Editing a nanobody against the quinol monooxygenase YgiN

An aspartate projects from a helix of YgiN, a quinol monooxygenase from Pseudonocardia endophytica, and the starting nanobody curls its CDR2 loop around it, making hydrogen bonds from the backbone.

Target sequence: MVARYRTAPADADDVARLLVDYAPQVRDEPGCVSFVAARSPDDPASFVLLEHYRDQSAFDQHVNSEHYAAVARDKIRPLLTERAVEFYDTVE

Starting nanobody: QVQLVETGGGLVQAGGSLRLSCATSGFISRFLIAGWYRQAPGKERELVASIFRYGSTSYADSVKGRFTISRDNAKNTISLEMNSLKPDDTAVYYCNIDDLGSVDTDNWGQGTQVTVSS

The two are predicted to dock like this:
């Protein structure tokens, strides 16, 4: 899964800090293979999240998690001006 | 912005059944979470049932075994089958979805009234 976030410039540092707090909680999920949040050096209000879950059930459990609701939905989402999510299957 | 229209509410006797339907203007196959919520007079809106992108479901303890959430991707609808209804289930029922291209989660329809008489 690839998520793309954009913030207002004034909120970008706050979103970066929230992602630092959020990432270890996602990585602790049994179904999470990897989770990487990255910030664009040329556009500091732009972020990409590279997320890999073992299967479809693991992804549903991720979205049903307490940290998804408490951090991603309730703290990060209100600071975003744009949000897009795209799904991919690994080619291997 | 996804448009949400709830239908199927009404007046039923305790022990009765209703099936609620939520029509959406978008493709429900692209949501992360869809849910049914209810709000009784003087109470806060509460989550009743959720269906996730890949078909997992979750229910409030007060409705487990009685309510079933489902989706029909071809019709762009999310349904709530309600059985063994109790007077305490009386509320306005709302659907809501977490759409992939939206940052706004405060988009609510008018809902559909469910009234359960004793």
């Amino acid at each position: 899964m690839v998520a793309r976030y954009r913030t207002a410039p004034a909120d970008a540092d706050d979103v970066a800090r929230l992602l630092v707090d959020y990432a270890p909680q996602v990585r602790d999920e049994p179904g999470c293979v990897s989770f990487v949040a990255a910030r664009s050096p040329d556009d500091p209000a732009s972020f990409v999240l590279l997320e890999h879950y073992r299967d479809q059930s693991a992804f549903d459990q991720h979205v049903n998690s307490e940290h998804y609701a408490a951090v991603a939905r309730d703290k990060i989402r209100p600071l975003l001006t744009e949000r897009a999510v795209e799904f991919y299957d690994t080619v291997e | 912005q996804v448009q949400l229209v709830e239908t199927g509410g009404g007046l039923v006797q305790a022990g009765g059944s209703l099936r609620l339907s939520c029509a959406t203007s978008g493709f429900i196959s692209r949501f992360l979470i869809a849910g049914w919520y209810r709000q009784a007079p003087g109470k806060e809106r509460e989550l009743v049932a959720s269906i996730f992108r890949y078909g997992s479901t979750s229910y409030a303890d007060s409705v487990k075994g009685r309510f079933t959430i489902s989706r029909d991707n071809a019709k762009n609808t999310i349904s709530l089958e309600m059985n063994s209804l109790k007077p305490d289930d009386t509320a306005v029922y709302y659907c809501n979805i977490d759409d992939l291209g939206s940052v706004d989660t405060d988009n609510w329809g008018q809902g559909t009234q469910v009234t359960v008489s004793s």

Every structure here is predicted, and every effect rests on a model's assessment of the interface, not on measurement. Numbering is sequential along each chain and follows no antibody scheme. Each design edits the template, the best nanobody so far.

Design 1. The edits are Tyr54→His/Asp98→His/Val103→Tyr. Tyr54 lies against target Gln56, Phe59 and Asp60; Asp98 pairs with target Arg77 and Arg83; Val103 touches target Leu80, Glu82 and Arg83. The result is expected to be a much weaker binder. No reliable pose emerges, though losing the salt bridges is a plausible cause.

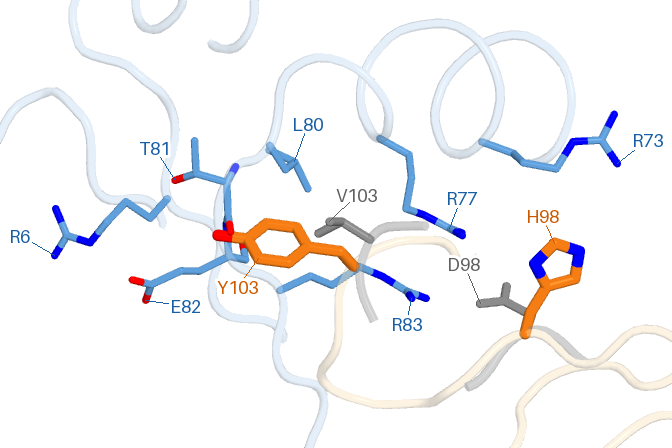
Val103→Tyr/Asp98→His overlaid on the template's pose near target Arg77, Leu80 and Arg83, with old side chains gray, new ones orange and target residues blue. Throughout, dashed lines are the polar contacts of just the one model drawn; only those that persist from model to model count as bonds in the text.

Design 2. Arg53→Val/Tyr54→Gln alters two CDR2 residues that together cover target Gln56, Phe59, Asp60 and Phe87. This is expected to reduce affinity greatly. The model cannot place the nanobody with confidence; the smaller side chains may cover the two phenylalanines poorly.

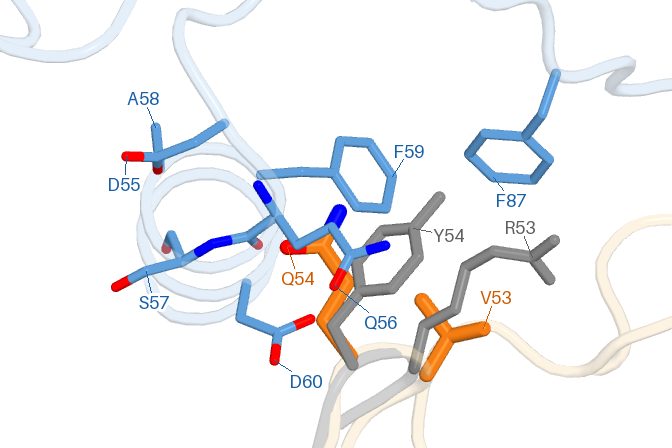
Arg53→Val/Tyr54→Gln overlaid on the template's pose near target Phe59, Asp60 and Phe87.

Design 3. Tyr54→Phe/Gly101→Asn removes the hydroxyl from the ring on target Phe59 and replaces a glycine grazing target Arg83. Expected affinity is about the same, and the template stays. Phe54 also reaches target Phe87, and Asn101 hydrogen-bonds to the target's Val85 backbone, without evident net benefit.

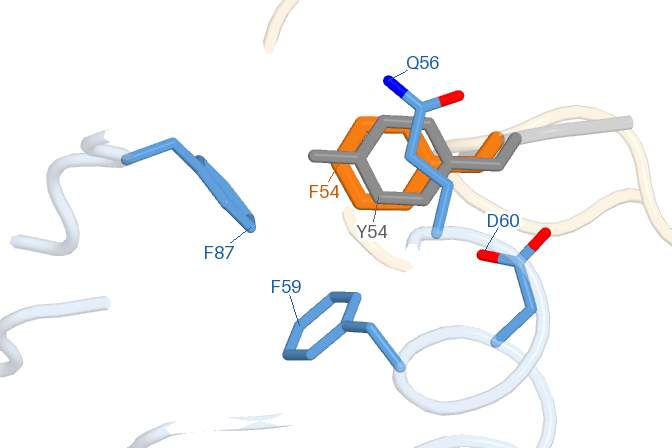
Tyr54→Phe among target Gln56, Phe59, Asp60 and Phe87.

Design 4. Ser56→Tyr/Gly101→Asp replaces a serine hydrogen-bonded to target Asp60, along with that same glycine. The pair is expected to enhance affinity greatly and enters the template. Tyr56 keeps the backbone bond and packing at Asp60, while binder Asp101 and Arg30 both bond to the target's Val85 backbone. These bonds may outweigh losses elsewhere, including binder Asp98's salt bridge to target Arg83, but neither edit can be credited alone.

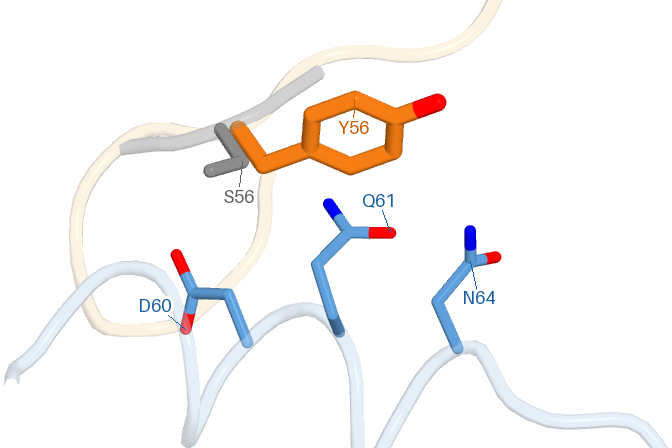
Ser56→Tyr beside target Asp60, Gln61 and Asn64.

Design 5. In Arg30→Met/Leu100→Tyr, the old arginine bonds to target Val85 and the leucine rests on target Val85 and Phe87. A much weaker binder is expected, and its pose is uncertain. Methionine cannot supply arginine's side-chain hydrogen bond, and tyrosine may crowd the target strand.

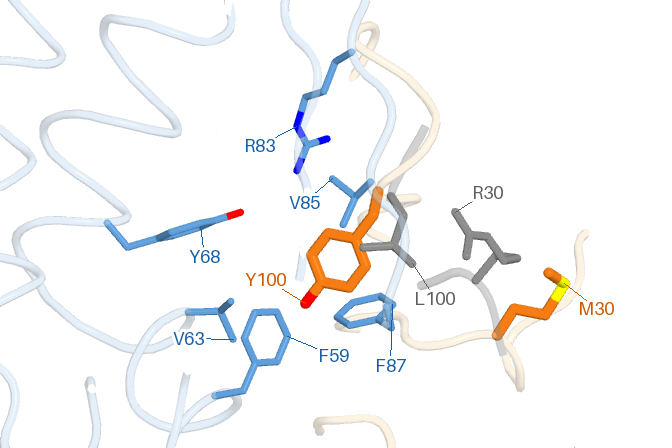
Arg30→Met/Leu100→Tyr near target Arg83, Val85 and Phe87.

Design 6. Arg53→Leu/Tyr54→Phe/Leu100→Ala changes residues touching target Phe87, Phe59 and Val85, respectively. This design is expected to be a stronger binder and becomes the template. Ala100 no longer reaches Phe87, but binder Leu32, Leu53 and Phe54 all do, and binder Asp98 regains bonds to target Tyr68 and Arg83. Together, the edits may let a hydrophobic cluster settle more snugly.

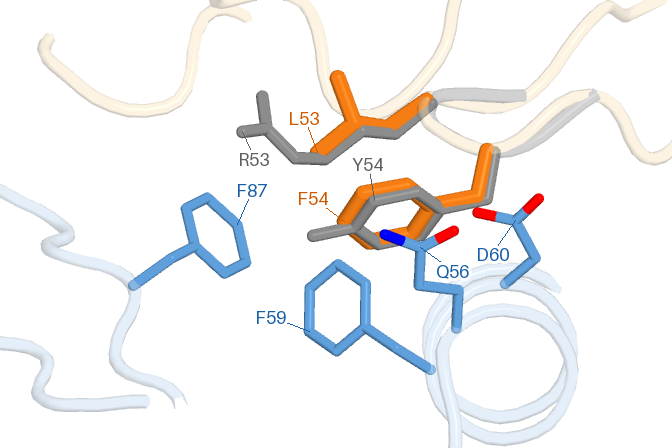
Arg53→Leu/Tyr54→Phe beside target Phe59, Asp60 and Phe87.

Design 7. Leu53→Tyr/Gly55→His/Asp98→Trp enlarges two residues whose backbones bond to target Asp60, plus the partner of target Tyr68, Arg77 and Arg83. Affinity is expected to fall sharply. Without a dependable pose, crowding and lost charge pairing are only possible explanations.

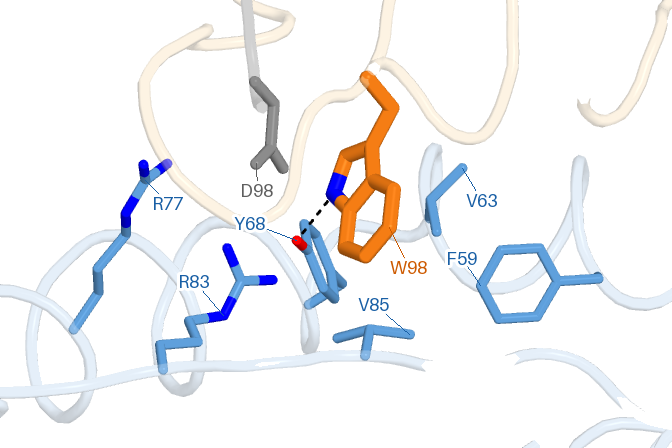
Asp98→Trp near target Tyr68, Arg77 and Arg83.

Design 8. Leu32→Asp/Phe54→Arg replaces two residues that each contact target Phe59 and Phe87. The edits are expected to reduce affinity greatly. The nanobody finds no convincing placement, perhaps because burying charges against these rings costs them their hydration.

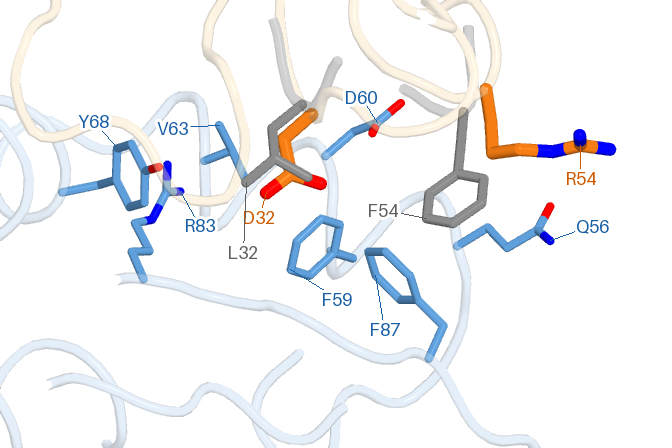
Leu32→Asp/Phe54→Arg overlaid on the template's pose near target Phe59, Val63 and Phe87.

Design 9. Phe52→Tyr/Ser102→Asn changes the ring lying across target Asp60, Val63 and Asn64, and a serine whose backbone bonds to target Arg83. This is expected to be a weaker binder. Asn102 keeps that bond and Tyr52 adds one to Asn64, but binder Leu32 loses target Phe87. The added bond may not repay the lost packing.

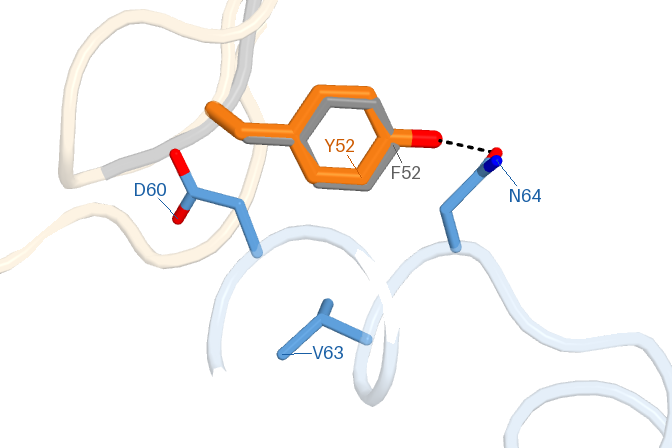
Phe52→Tyr beside target Asp60, Val63 and Asn64.

Design 10. Phe52→Glu/Asp101→Ile replaces the same ring and the aspartate bonded to target Val85. A large loss of affinity is expected. The pose is unresolved, but glutamate could repel target Asp60, and isoleucine's side chain cannot hydrogen-bond.

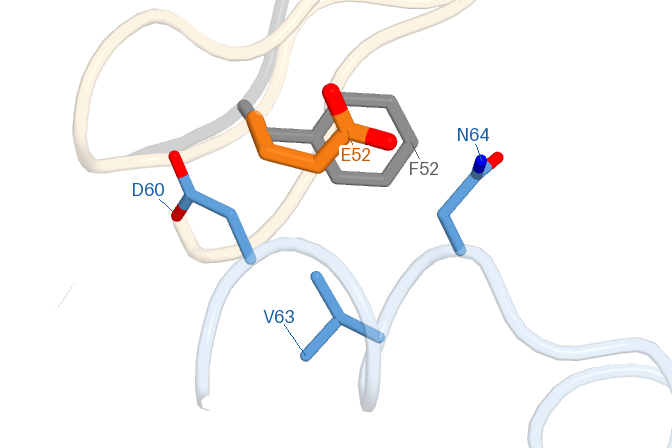
Phe52→Glu near target Asp60, Val63 and Asn64.

Design 11. Ala100→Phe/Asp101→Leu alters two CDR3 neighbors of target Val85. The design is expected to be a much weaker binder. Phe100 touches target Val85 and Phe87, and Leu101 meets target Ala84, but binder positions 30 and 101 lose their Val85 bonds and binder Leu32 leaves Phe87. Added bulk seems to displace more useful contacts.

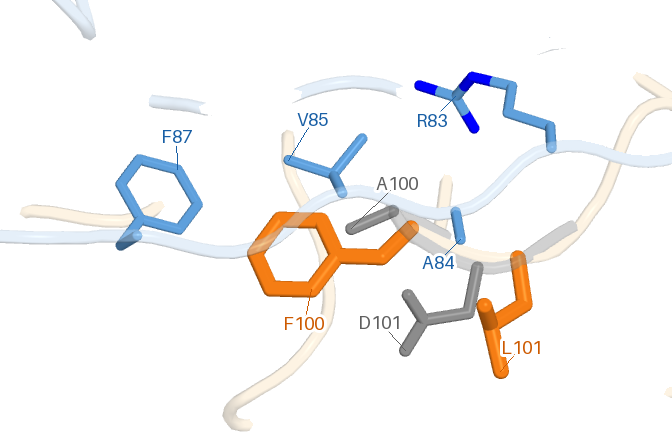
Ala100→Phe/Asp101→Leu along target Arg83, Ala84, Val85 and Phe87.

Design 12. Leu53→Arg/Phe54→Arg/Asp101→Leu exchanges two residues on target Phe87 and one bonded to target Val85. These edits are expected to reduce affinity greatly, leaving no trustworthy pose. Earlier templates accommodate Arg53, so suspicion falls more on the charge at 54 or the lost bond at 101.

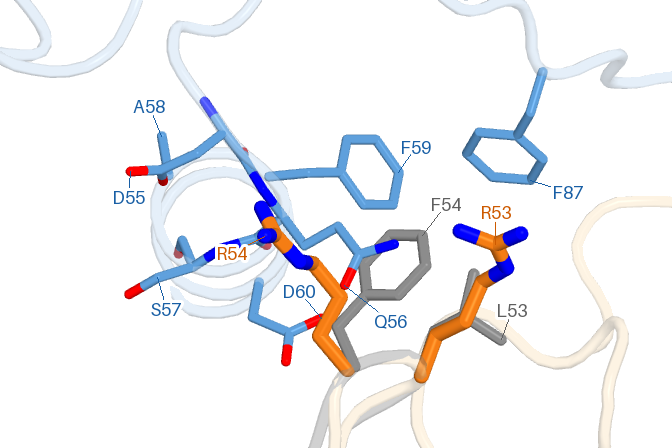
Leu53→Arg/Phe54→Arg overlaid on the template's pose near target Phe59, Asp60 and Phe87.

Design 13. Leu32→Glu/Phe54→Leu again edits the pair sharing target Phe59 and Phe87. A far weaker binder is expected. Its contacts cannot be assigned, but glutamate probably suits this nonpolar patch poorly, and leucine offers less surface than the ring.

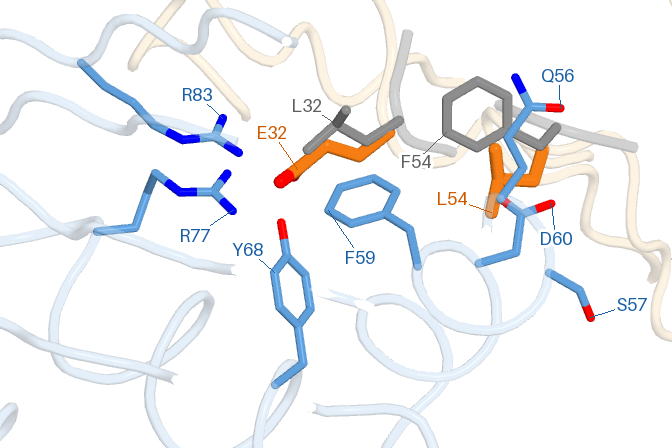
Leu32→Glu/Phe54→Leu overlaid on the template's pose near target Gln56, Phe59 and Asp60.

Design 14. Leu53→Asn/Phe54→Ile changes neighbors that touch target Phe87 and bond to target Asp60. Expected affinity drops steeply, and the placement is doubtful. Polar asparagine may weaken the hydrophobic cluster, while β-branched isoleucine may distort the loop.

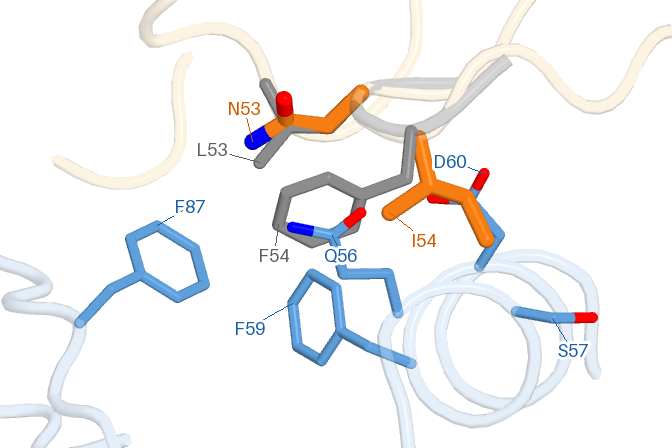
Leu53→Asn/Phe54→Ile overlaid on the template's pose near target Phe59, Asp60 and Phe87.

Design 15. Ile33→Phe/Ser58→Glu replaces an isoleucine resting on target Val63 and a serine with no lasting target contact. The pair is expected to enhance affinity and is carried forward. Phe33 only brushes Val63, but Glu58 hydrogen-bonds to target Asn64, and binder Tyr56 now meets target Gln61. Wider coverage of the helix may explain the gain, although the edits are not tested separately.

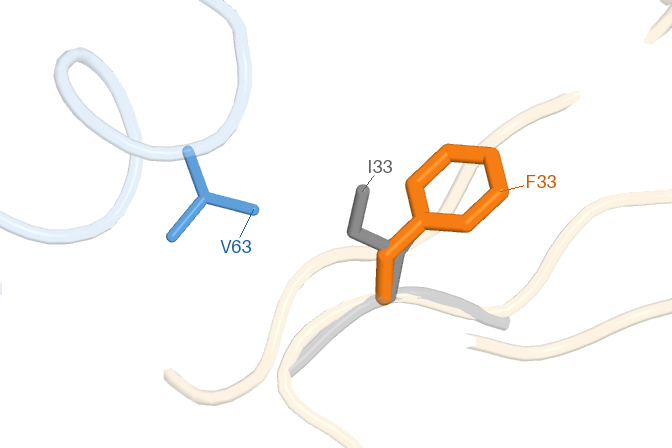
Ile33→Phe beside target Val63.

Design 16. Phe52→Asn/Gly55→Arg replaces the ring over target Val63 and the glycine bonded to target Asp60. This is expected to be a much weaker binder. No clear pose results; asparagine probably sacrifices packing, and the turn may need glycine's flexibility.

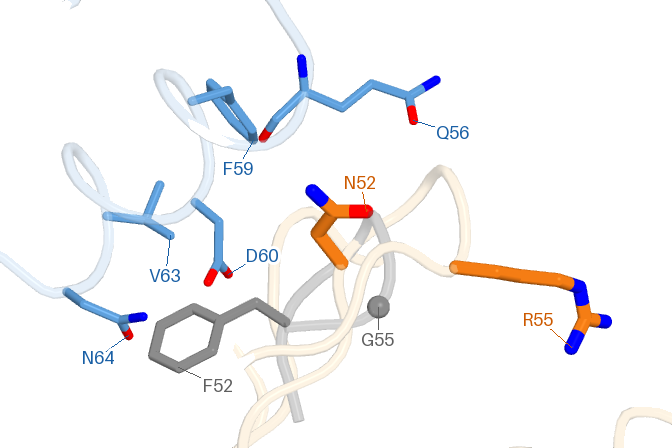
Phe52→Asn/Gly55→Arg near target Asp60, Val63 and Asn64.

Design 17. Arg30→Leu/Ala100→Leu alters two partners of target Val85. The edits are expected to reduce affinity greatly. Leu30 makes no lasting contact, and Leu100 reaches target Phe87 while binder Leu32 loses it. The missing Arg30 bond and competition for Phe87 may both contribute.

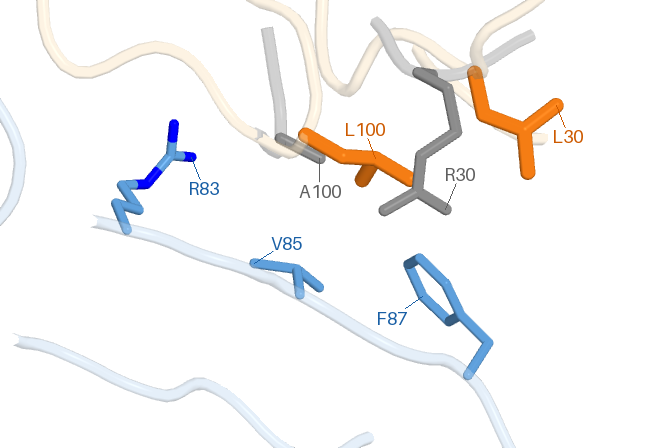
Arg30→Leu/Ala100→Leu near target Arg83, Val85 and Phe87.

Design 18. The edits are Ala34→Met/Tyr56→Ser/Asp101→Asn. Ala34 has no persistent target contact, Tyr56 lies against target Asp60 and Gln61, and Asp101 now only skims target residues 83 to 85. A weaker binder is expected. Ser56 adds a hydrogen bond to Asp60 and Asn101 one to target Val85, but the Gln61 contact and binder Arg30's bond disappear, which may cost more.

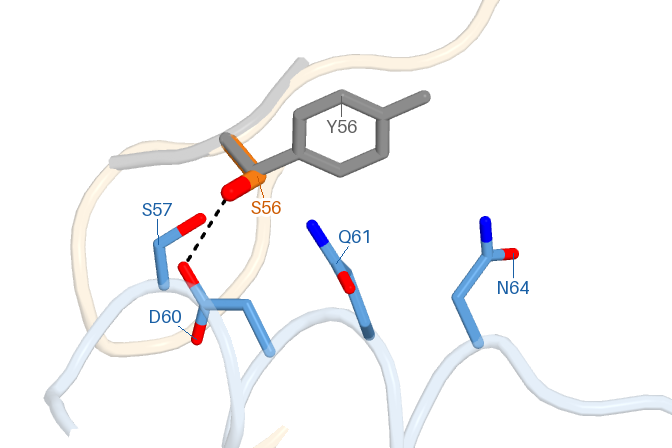
Tyr56→Ser beside target Asp60, Gln61 and Asn64.

The best overall is design 15, which is expected to be a much stronger binder than the start and has a confidently predicted interface. It carries Ile33→Phe/Arg53→Leu/Tyr54→Phe/Ser56→Tyr/Ser58→Glu/Leu100→Ala/Gly101→Asp.

Final nanobody: QVQLVETGGGLVQAGGSLRLSCATSGFISRFLFAGWYRQAPGKERELVASIFLFGYTEYADSVKGRFTISRDNAKNTISLEMNSLKPDDTAVYYCNIDDADSVDTDNWGQGTQVTVSS

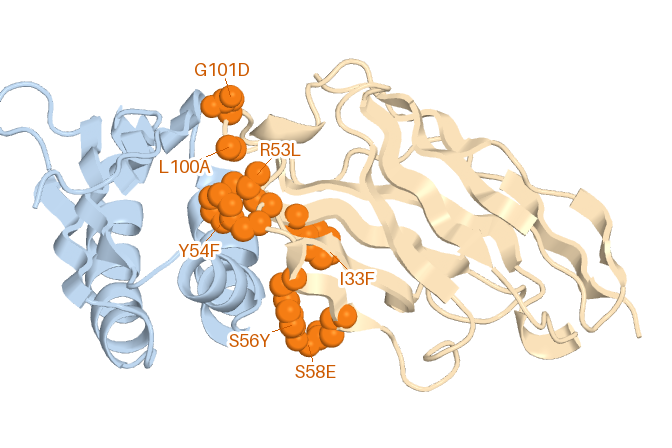
The final complex, with the target pale blue, the binder pale orange and side chains that differ from the start as orange spheres.

The predictions favor a binder whose backbone at positions 53 to 56 surrounds target Asp60, with glycine at 55 and aromatic rings at 52, 54 and 56. Nonpolar Leu32, Leu53 and Phe54 cover the target's Phe59 and Phe87 patch. Polar contacts flank this core: binder Asp98 pairs with target Arg77 and Arg83, Arg30 bonds to the target's Val85 backbone, and Glu58 reaches target Asn64. Along the target strand, the favored CDR3 has a small alanine at 100 and aspartate at 101.

Because the edits come in groups, single-position preferences remain inferences. Still, the predictions argue against charges at 32, 52 or 54, bulky rings at 98 or 100, and nonpolar replacements at 30 or 101. They also caution against gaining a hydrogen bond at the expense of established packing.